The target is the Lcl C-terminal domain-containing protein from Vitreoscilla filiformis: MLLGGGAVQAQAPEQSEASRFVYSASGDAVTDTKTGRTWRRCSAGQTWNGNSCIGSMALFTHDQAIAYAQTQAGWRLPTARELGSLVDRTRSKPAINVTAFPNTSSTGYWTSSTLVGYPDYAWSVYFFVGYVNASARSTNRLHVRLVR
The starting antibody, numbered sequentially along each chain, is: VH: QVQLQQSDAELVKPGASVKISCKASGYLLSDDFMHWVKQKPEQGLEWIGYISLSDGKTKYNEKFKGKATLTADKSSSTAYMQLNSLTSEDSAVYFCKMQPYGYWGQGTTLTVSS VL: DIVMTQSQKFMSTSLGNRVSVTCKASQNVEDMLAWFQQKPGQSPKTLIYSFGLRASGVPDRFTGSGSGTDFTLTINNVQSEDLAEYFCQQNYIFSLTFGGGTKLEIK

Predicted structure:
């Protein structure tokens, strides 16, 4: 846990905005103090290399996203509310804190939130300007960011 | 930013048909939905239906089945709504709207002369 | 269908005040409720989309709160340009439904 801004630049800024995101000891996860949720910093398919998220971001149908999350003990697919809480309207392309979430795609990320009465659709968050969209679960292939 | 430009106001006779267009420009997602909404003076907003811009699938409010037909041309990023068998009850302003981030067209006023 | 109710059709306030516009859903819509502003003769403009997120370019004096069935749009430090009608909309299901609207007057 790095606080107060200093020589360790992955985590420890001095300003109140910097204190929102508190990094794990390994640096591969981040706790959002605004919500109390802990997130993987890398999109599924990428690897934390000690400094950033590297590699190709995986794309999933919704059922594949659910199945993938089930292989990740202690982690889950976020709800639309949870994932939307990461949207940073002061940024675009992507509309997210890219220091906390390096190399986040500006396209869609799946949520666990489905549409009542429309079981072929689930909510997704698109980070190019940050909005929630209904995406067809079997024909769209979107990214995943896990939460706990 | 996304912009939605609708076709001009229409004055038509009862029994005619009209086709209202909505051209999208700016950054668009392949899985966007275009919704159509009716607003009469001093009345609320009524959802007509949507069309998926990715695969052309439609869904209609039951009230508008047979009245409205939604189509899209992906190559021009334009959605269309055809209204058939027009009556004075169809006189309204019609909006296209991208869901869910709420970009609205400027509205197309339809007047069916009685 | 999900019925959206805005119990107050008219509200009046003065510049600088805080106002709250309420909206009630006939069933749980979780956080999937949007707010939009419509000025006379204009198309609606989205202020708040699902789960309380402000749309791009909307001042931070507009906030959305609530969940489930009861929702509030709060306008702090009301400005003269806020003279408009305010509508809620659920997007929990794709059959969109709208509140009847609340007209805000500024005296």
Every structure and every effect on binding described here was computed, by modelling the complex and scoring its interface, and none was measured.

The heavy-chain F33L/light-chain D31E variant was predicted to engage the target less strongly than the reference, here the starting antibody, did. In the reference, heavy-chain F33 (CDR-H1) packed against target Y121 and A134, while light-chain D31 (CDR-L1) packed on target R81 and formed a salt bridge with it. The model found no trustworthy placement for either replacement. Glutamate keeps the negative charge, so charge alone probably doesn't account for the loss, and the two mutations weren't separated. The reference stayed as it was.

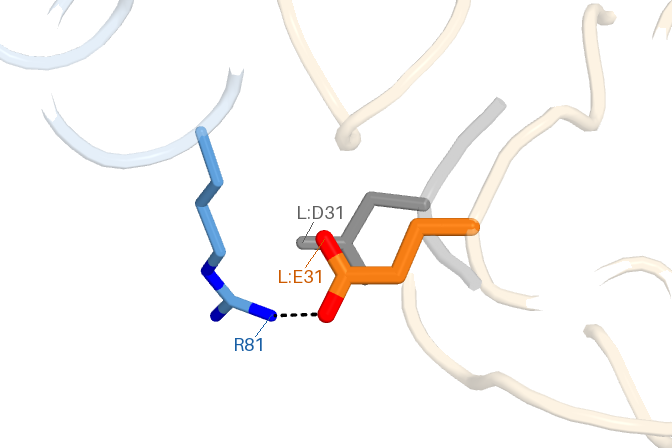
Light-chain D31E beside target R81, with the old side chain in gray, the new one in orange and the target in blue. Each close-up shows one of several predicted models, with close polar atoms joined by dashes; the text goes by what most predictions agree on, which may be fewer bonds.

The light-chain Y49R/Y92S/F94D variant probably bound less strongly, according to the prediction. Framework residue Y49 had hydrogen-bonded to target R89 and to the backbone of G130, and had packed on R89 and Y131. In CDR-L3, Y92 had rested on V116, and F94 had filled a patch formed by L115, W123 and A134. None of these contacts could be confirmed in the candidate. One likely problem was R49, which would bring a positive charge towards the target's own R89. The starting antibody remained the reference.

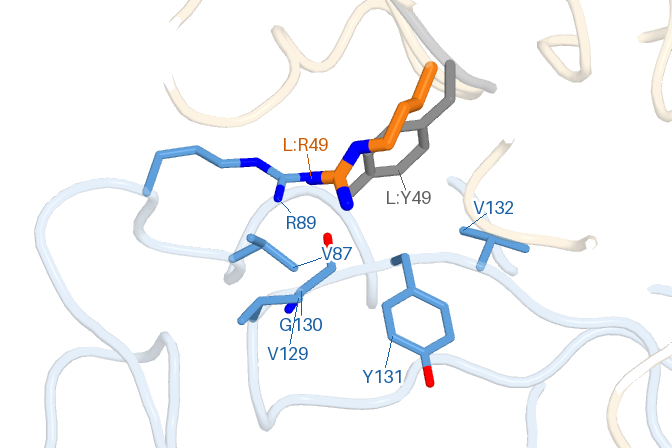
Light-chain Y49R, laid onto the earlier design's pose, near target V87, R89, V129, G130, Y131 and V132.

Light-chain Y49F/F51Y/N91D made predicted binding weaker. Y49 again gave up its place by R89, G130 and Y131, this time to a residue that differs only by a missing hydroxyl. F51 (CDR-L2) had packed on target A80, R81 and V132, and N91 (CDR-L3) had made only slight contact with W123. The candidate's pose was too uncertain to show what replaced them. Phenylalanine keeps the ring at position 49 but can't make the side-chain hydrogen bonds, which may have contributed. The candidate was set aside.

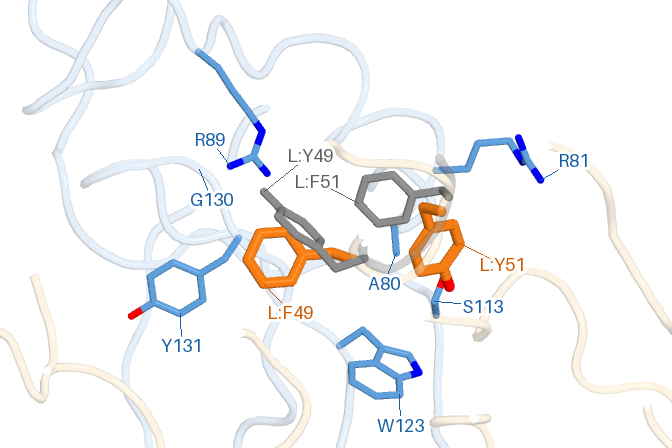
Light-chain F51Y and Y49F near target A80, R81, R89, S113, W123, G130 and Y131.

Heavy-chain F33Y with light-chain D31T/R54N yielded a binder that, compared to the reference, was predicted to grip the target less firmly. F33 had packed on Y121 and A134, and light-chain D31 had paired with R81. Light-chain R54 (CDR-L2) had hydrogen-bonded to R89 through its backbone, a contact that doesn't depend directly on the side chain. No dependable contacts emerged for the three new residues. Threonine carries no charge, so the salt bridge to R81 would be lost, a plausible part of the result. The reference didn't change.

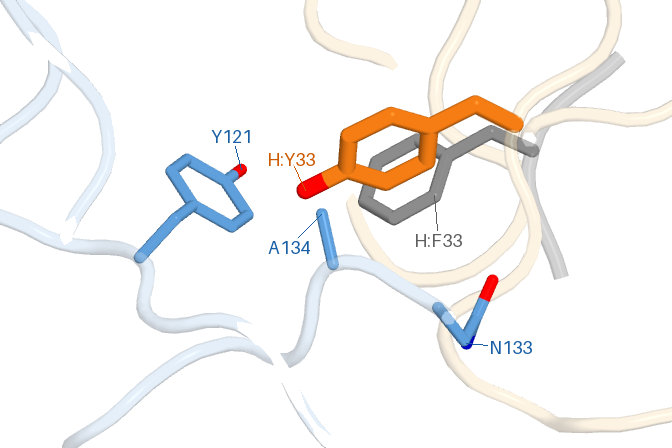
Heavy-chain F33Y near target Y121, N133 and A134.

Entry for the heavy-chain F33Y/Q99R/Y101Q candidate. Predicted verdict: impaired binder. F33 was the residue packed on Y121 and A134. In CDR-H3, Q99 had just brushed N133, and Y101 had packed on Y131. The model couldn't place the mutated loops with confidence. Glutamine has no aromatic ring to lay against Y131, which may have cost some packing, though the mutations came as a group and can't be ranked. The next candidate was again built on the starting antibody.

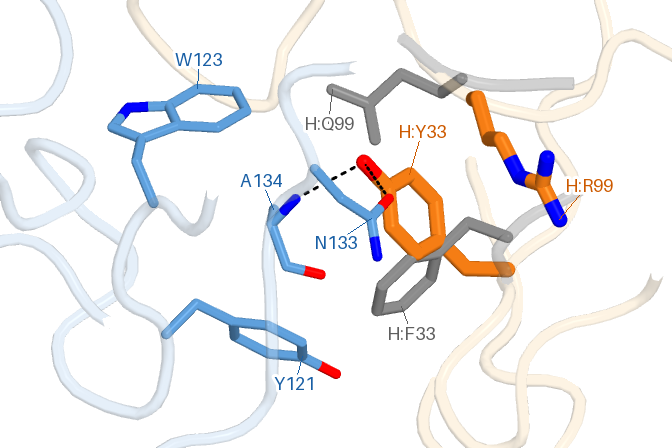
Heavy-chain F33Y and Q99R near target Y121, W123, N133 and A134.

The heavy-chain Y27Q/light-chain D31H/F51Y variant was predicted to engage the target less strongly than the reference did. Heavy-chain Y27 (CDR-H1) had packed on F128, light-chain D31 had held R81, and light-chain F51 had covered A80, R81 and V132. The replacements' contacts remained unresolved. Histidine lacks aspartate's negative charge, so it is a poor partner for an arginine, and that may be part of the explanation. These mutations weren't kept.

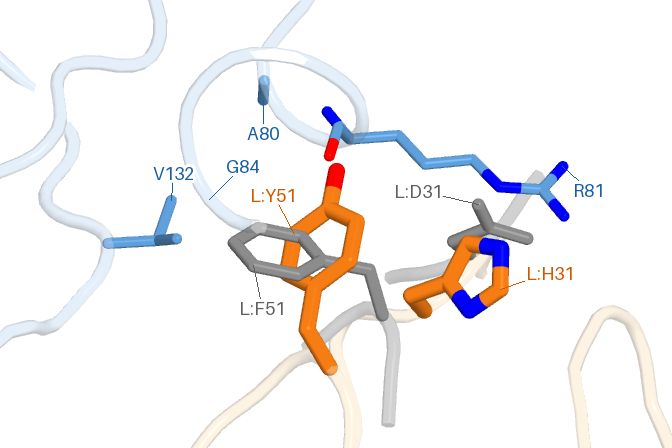
Light-chain F51Y and D31H near target A80, R81, G84 and V132.

The light-chain D31G/Y49L/L53G variant probably bound less strongly, by the model's estimate. The reference used D31 for the salt bridge to R81, Y49 for its contacts with R89, G130 and Y131, and L53 (CDR-L2) to pack on G84 and V87. The candidate gave no reliable picture of this region. Two of the mutations were to glycine, which has no side chain with which to pair or pack, so a loss of contact is the simplest inference. The reference held.

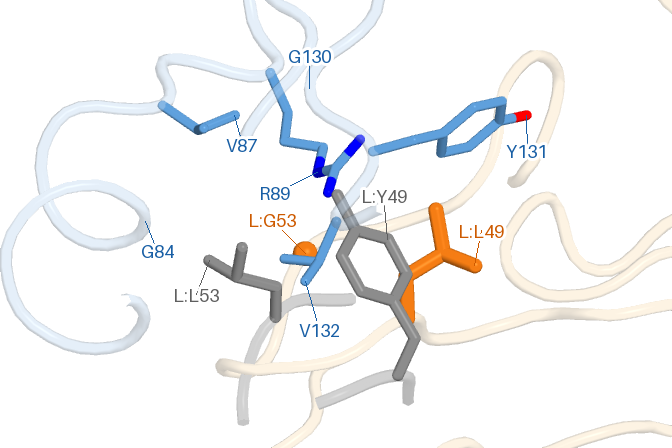
Light-chain Y49L and L53G near target G84, V87, R89, G130, Y131 and V132.

Light-chain F51I/Y92I made predicted binding weaker. F51 had packed on A80, R81 and V132, and Y92 on V116. Isoleucine is hydrophobic too, so greasy character was kept at both positions, but neither new side chain settled into a believable position. The contacts don't show which change mattered, or why. The starting antibody was carried on unchanged.

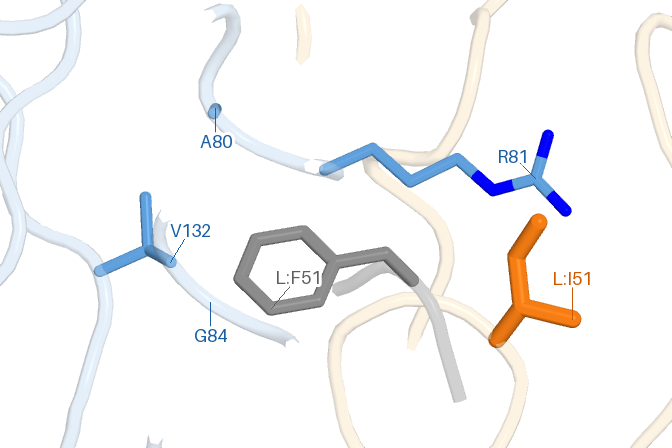
Light-chain F51I, laid onto the earlier design's pose, near target A80, R81, G84 and V132.

Heavy-chain Y27R/S30N/P100G yielded a binder that, compared to the reference, was predicted to grip the target more firmly. Y27 had packed on F128, whereas R27 hydrogen-bonded to Y131 and packed on it. Position 30 (CDR-H1) had no lasting contact before or after. P100 (CDR-H3) had packed on V132 and N133, but G100 only grazed V132, and light-chain L53 lost its packing on V87. With contacts both gained and lost, the interface doesn't clearly explain the improvement, and no single mutation can be credited. The candidate became the new reference, carrying R27, N30 and G100.

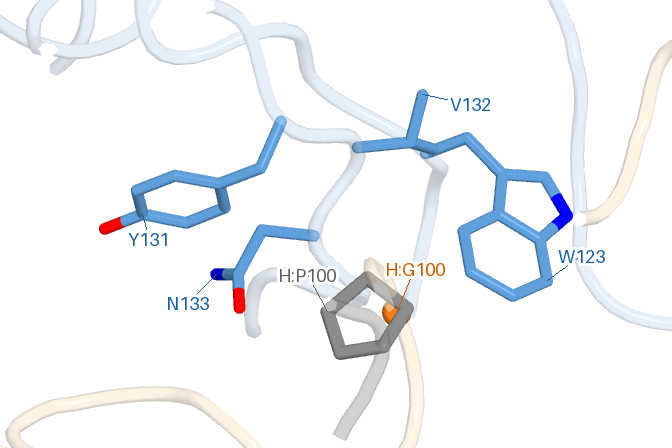
Heavy-chain P100G near target W123, Y131, V132 and N133.

Entry for the heavy-chain D32V/light-chain D31G/L53R candidate. Predicted verdict: impaired binder. In the new reference, heavy-chain D32 (CDR-H1) lightly touched N133, light-chain D31 still paired with R81, and light-chain L53 made marginal contact with G84 and V132. The model offered no firm position for the substitutes. Glycine at light-chain position 31 can't form the salt bridge to R81, which probably hurt. The reference kept its three recent mutations and took on none of these.

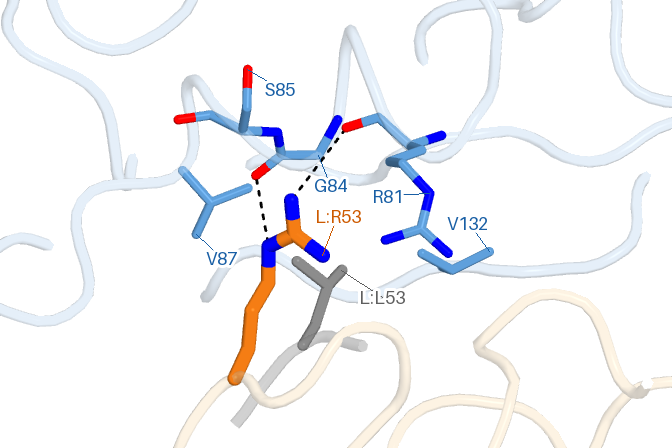
Light-chain L53R near target R81, G84, S85, V87 and V132.

The light-chain M32W variant was predicted to engage the target far more strongly than the reference did. M32 (CDR-L1) had packed on W123, and W32 packed on the same residue. Elsewhere, heavy-chain G100 gained a backbone-to-backbone hydrogen bond with V132, Y101 packed on V129, and D31 exchanged packing on N140 for a hydrogen bond to it. Heavy-chain K59 lost its hydrogen bond to Y118. Tryptophan offers a larger aromatic surface than methionine, a likely advantage against another tryptophan. As this mutation was made alone, the predicted gain belongs to it. W32 joined the reference.

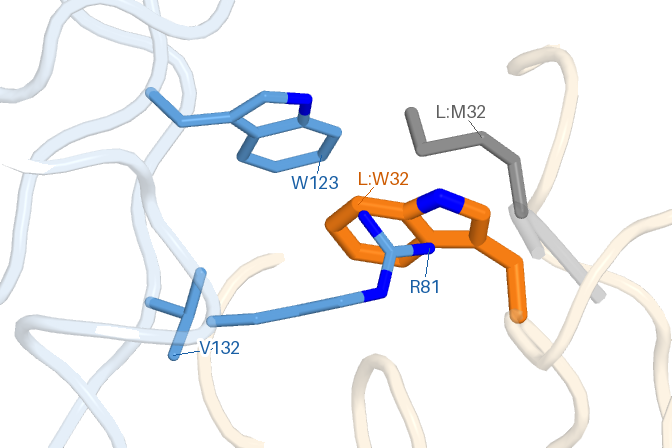
Light-chain M32W near target R81, W123 and V132.

The heavy-chain D31P/light-chain Y49G variant probably bound far less strongly, the model indicated. Heavy-chain D31 (CDR-H1) had hydrogen-bonded to Y126, N133 and N140 and packed on Y126, but P31 only skimmed N133. Light-chain Y49 had packed on G130 and hydrogen-bonded to its backbone, and G49 did neither. Heavy-chain N30 picked up contacts with Y126, and light-chain R54 regained a backbone hydrogen bond to R89. Against that, heavy-chain G100 and Y101 lost their contacts with V132 and V129, and light-chain E30 lost a salt bridge with R81. Neither new side chain can form hydrogen bonds, which fits the loss. The reference was left intact.

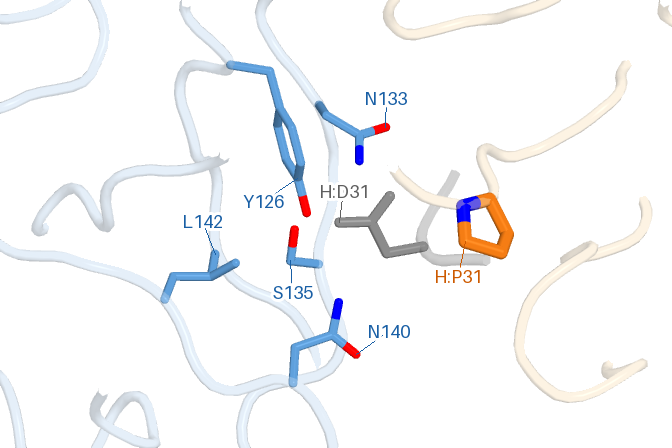
Heavy-chain D31P near target Y126, N133, S135, N140 and L142.

Heavy-chain R27Y/L29I with light-chain F94M made predicted binding stronger. By now R27 only grazed T107, while the restored Y27 packed on Y126, F128 and Y131. L29 had no stable contact, and I29 packed on Y131. M94 kept F94's packing on L115 and Y118 but gave up W123, A134 and a backbone hydrogen bond to Y118. Heavy-chain D31 added a hydrogen bond to S135 and packing on N140, and K59 regained its hydrogen bond to Y118. The extra hydrophobic and aromatic contact in CDR-H1 may have outweighed the losses at position 94, but the mutations weren't isolated. All three entered the reference.

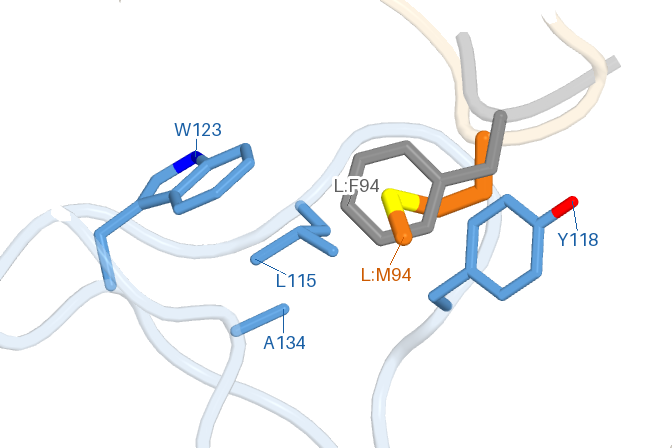
Light-chain F94M near target L115, Y118, W123 and A134.

Heavy-chain D31Y/F33W with light-chain F51H yielded a binder that, compared to the reference, was predicted to grip the target far less firmly. Heavy-chain D31 had hydrogen-bonded to Y126, N133, S135 and N140, F33 had packed on Y121 and A134, and light-chain F51 had covered A80, R81, G84 and V132. The model lost any clear view of all three positions. Tyrosine is much bulkier than aspartate and uncharged, so it may not fit among those polar partners. The reference passed to the next round untouched.

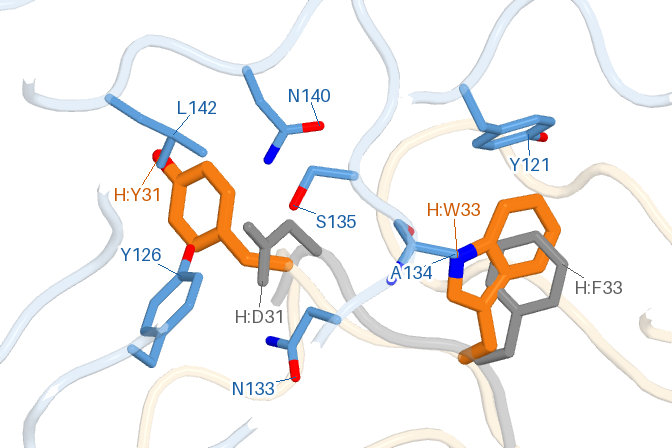
Heavy-chain D31Y and F33W, laid onto the earlier design's pose, near target Y121, Y126, N133, A134, S135, N140 and L142.

Entry for the heavy-chain F33W/S52N candidate. Predicted verdict: improved binder. W33 kept F33's packing on Y121 and A134, added Y118, and hydrogen-bonded to the backbone of A134. Position 52 (CDR-H2) touched Y121 only faintly before and after. I29 extended its packing to Y126 and F128, and D31 reached the backbone of A136, while Y27 and D31 let go of Y126. Tryptophan's larger ring system probably helped, although S52N came with it. Both mutations were adopted.

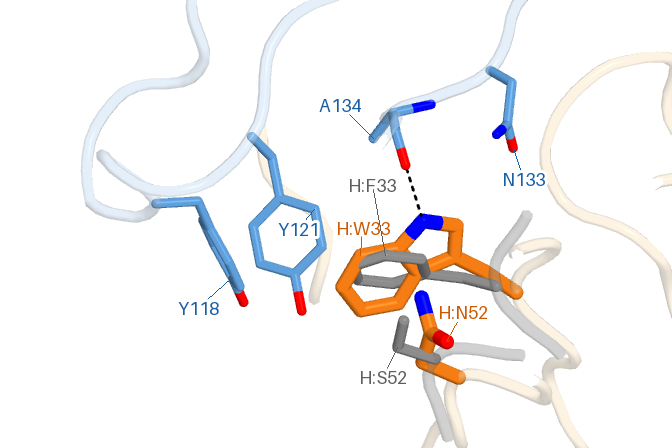
Heavy-chain F33W and S52N near target Y118, Y121, N133 and A134.

This last reference was the best design overall, predicted to bind far more strongly than the starting antibody. It carried heavy-chain L29I, S30N, F33W, S52N and P100G, and light-chain M32W and F94M: VH: QVQLQQSDAELVKPGASVKISCKASGYLINDDWMHWVKQKPEQGLEWIGYINLSDGKTKYNEKFKGKATLTADKSSSTAYMQLNSLTSEDSAVYFCKMQGYGYWGQGTTLTVSS VL: DIVMTQSQKFMSTSLGNRVSVTCKASQNVEDWLAWFQQKPGQSPKTLIYSFGLRASGVPDRFTGSGSGTDFTLTINNVQSEDLAEYFCQQNYIMSLTFGGGTKLEIK

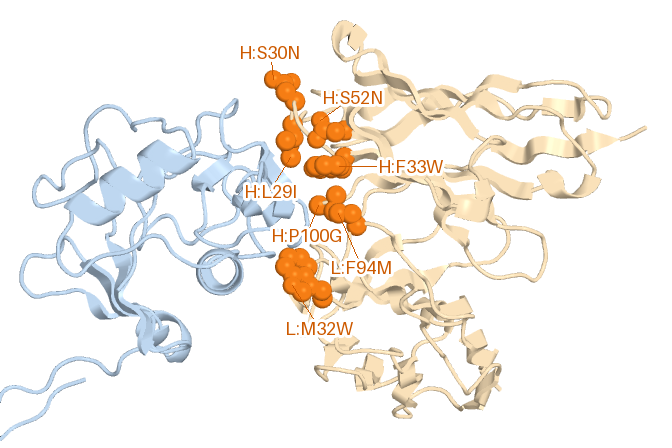
The whole final complex, with the target in pale blue, the binder in pale orange and the side chains that differ from the start as orange spheres.

For this target, the predictions favored broad aromatic side chains facing its own aromatic residues. The clearest case was tryptophan at light-chain position 32, against W123. Tryptophan at heavy-chain position 33, against Y118, Y121 and A134, also looked favorable, but it improved the design only alongside S52N and had failed in company with D31Y and F51H. Heavy-chain positions 27 and 29 supplied packing on F128, Y131 and Y126. Tyrosine and isoleucine served there in the final design, though arginine at 27 had also featured in an improvement.

Two aspartates appeared worth keeping. Heavy-chain D31 bonded with N133, N140 and the backbone of A136, and both groups that replaced it, with proline or tyrosine, fell far behind. Light-chain D31 paired with R81, and glutamate, threonine, histidine and glycine there all appeared in weaker candidates. Light-chain Y49 and F51 likewise never gave way to a successful substitute, while position 94 accepted methionine in an improving group.

The predictions gave reasons to avoid losing the acid that faces R81, trimming light-chain L53 to glycine, or adding arginine at light-chain positions 49 or 53. Most of these warnings come from grouped mutations, so each is a lead to test singly. Only M32W was isolated.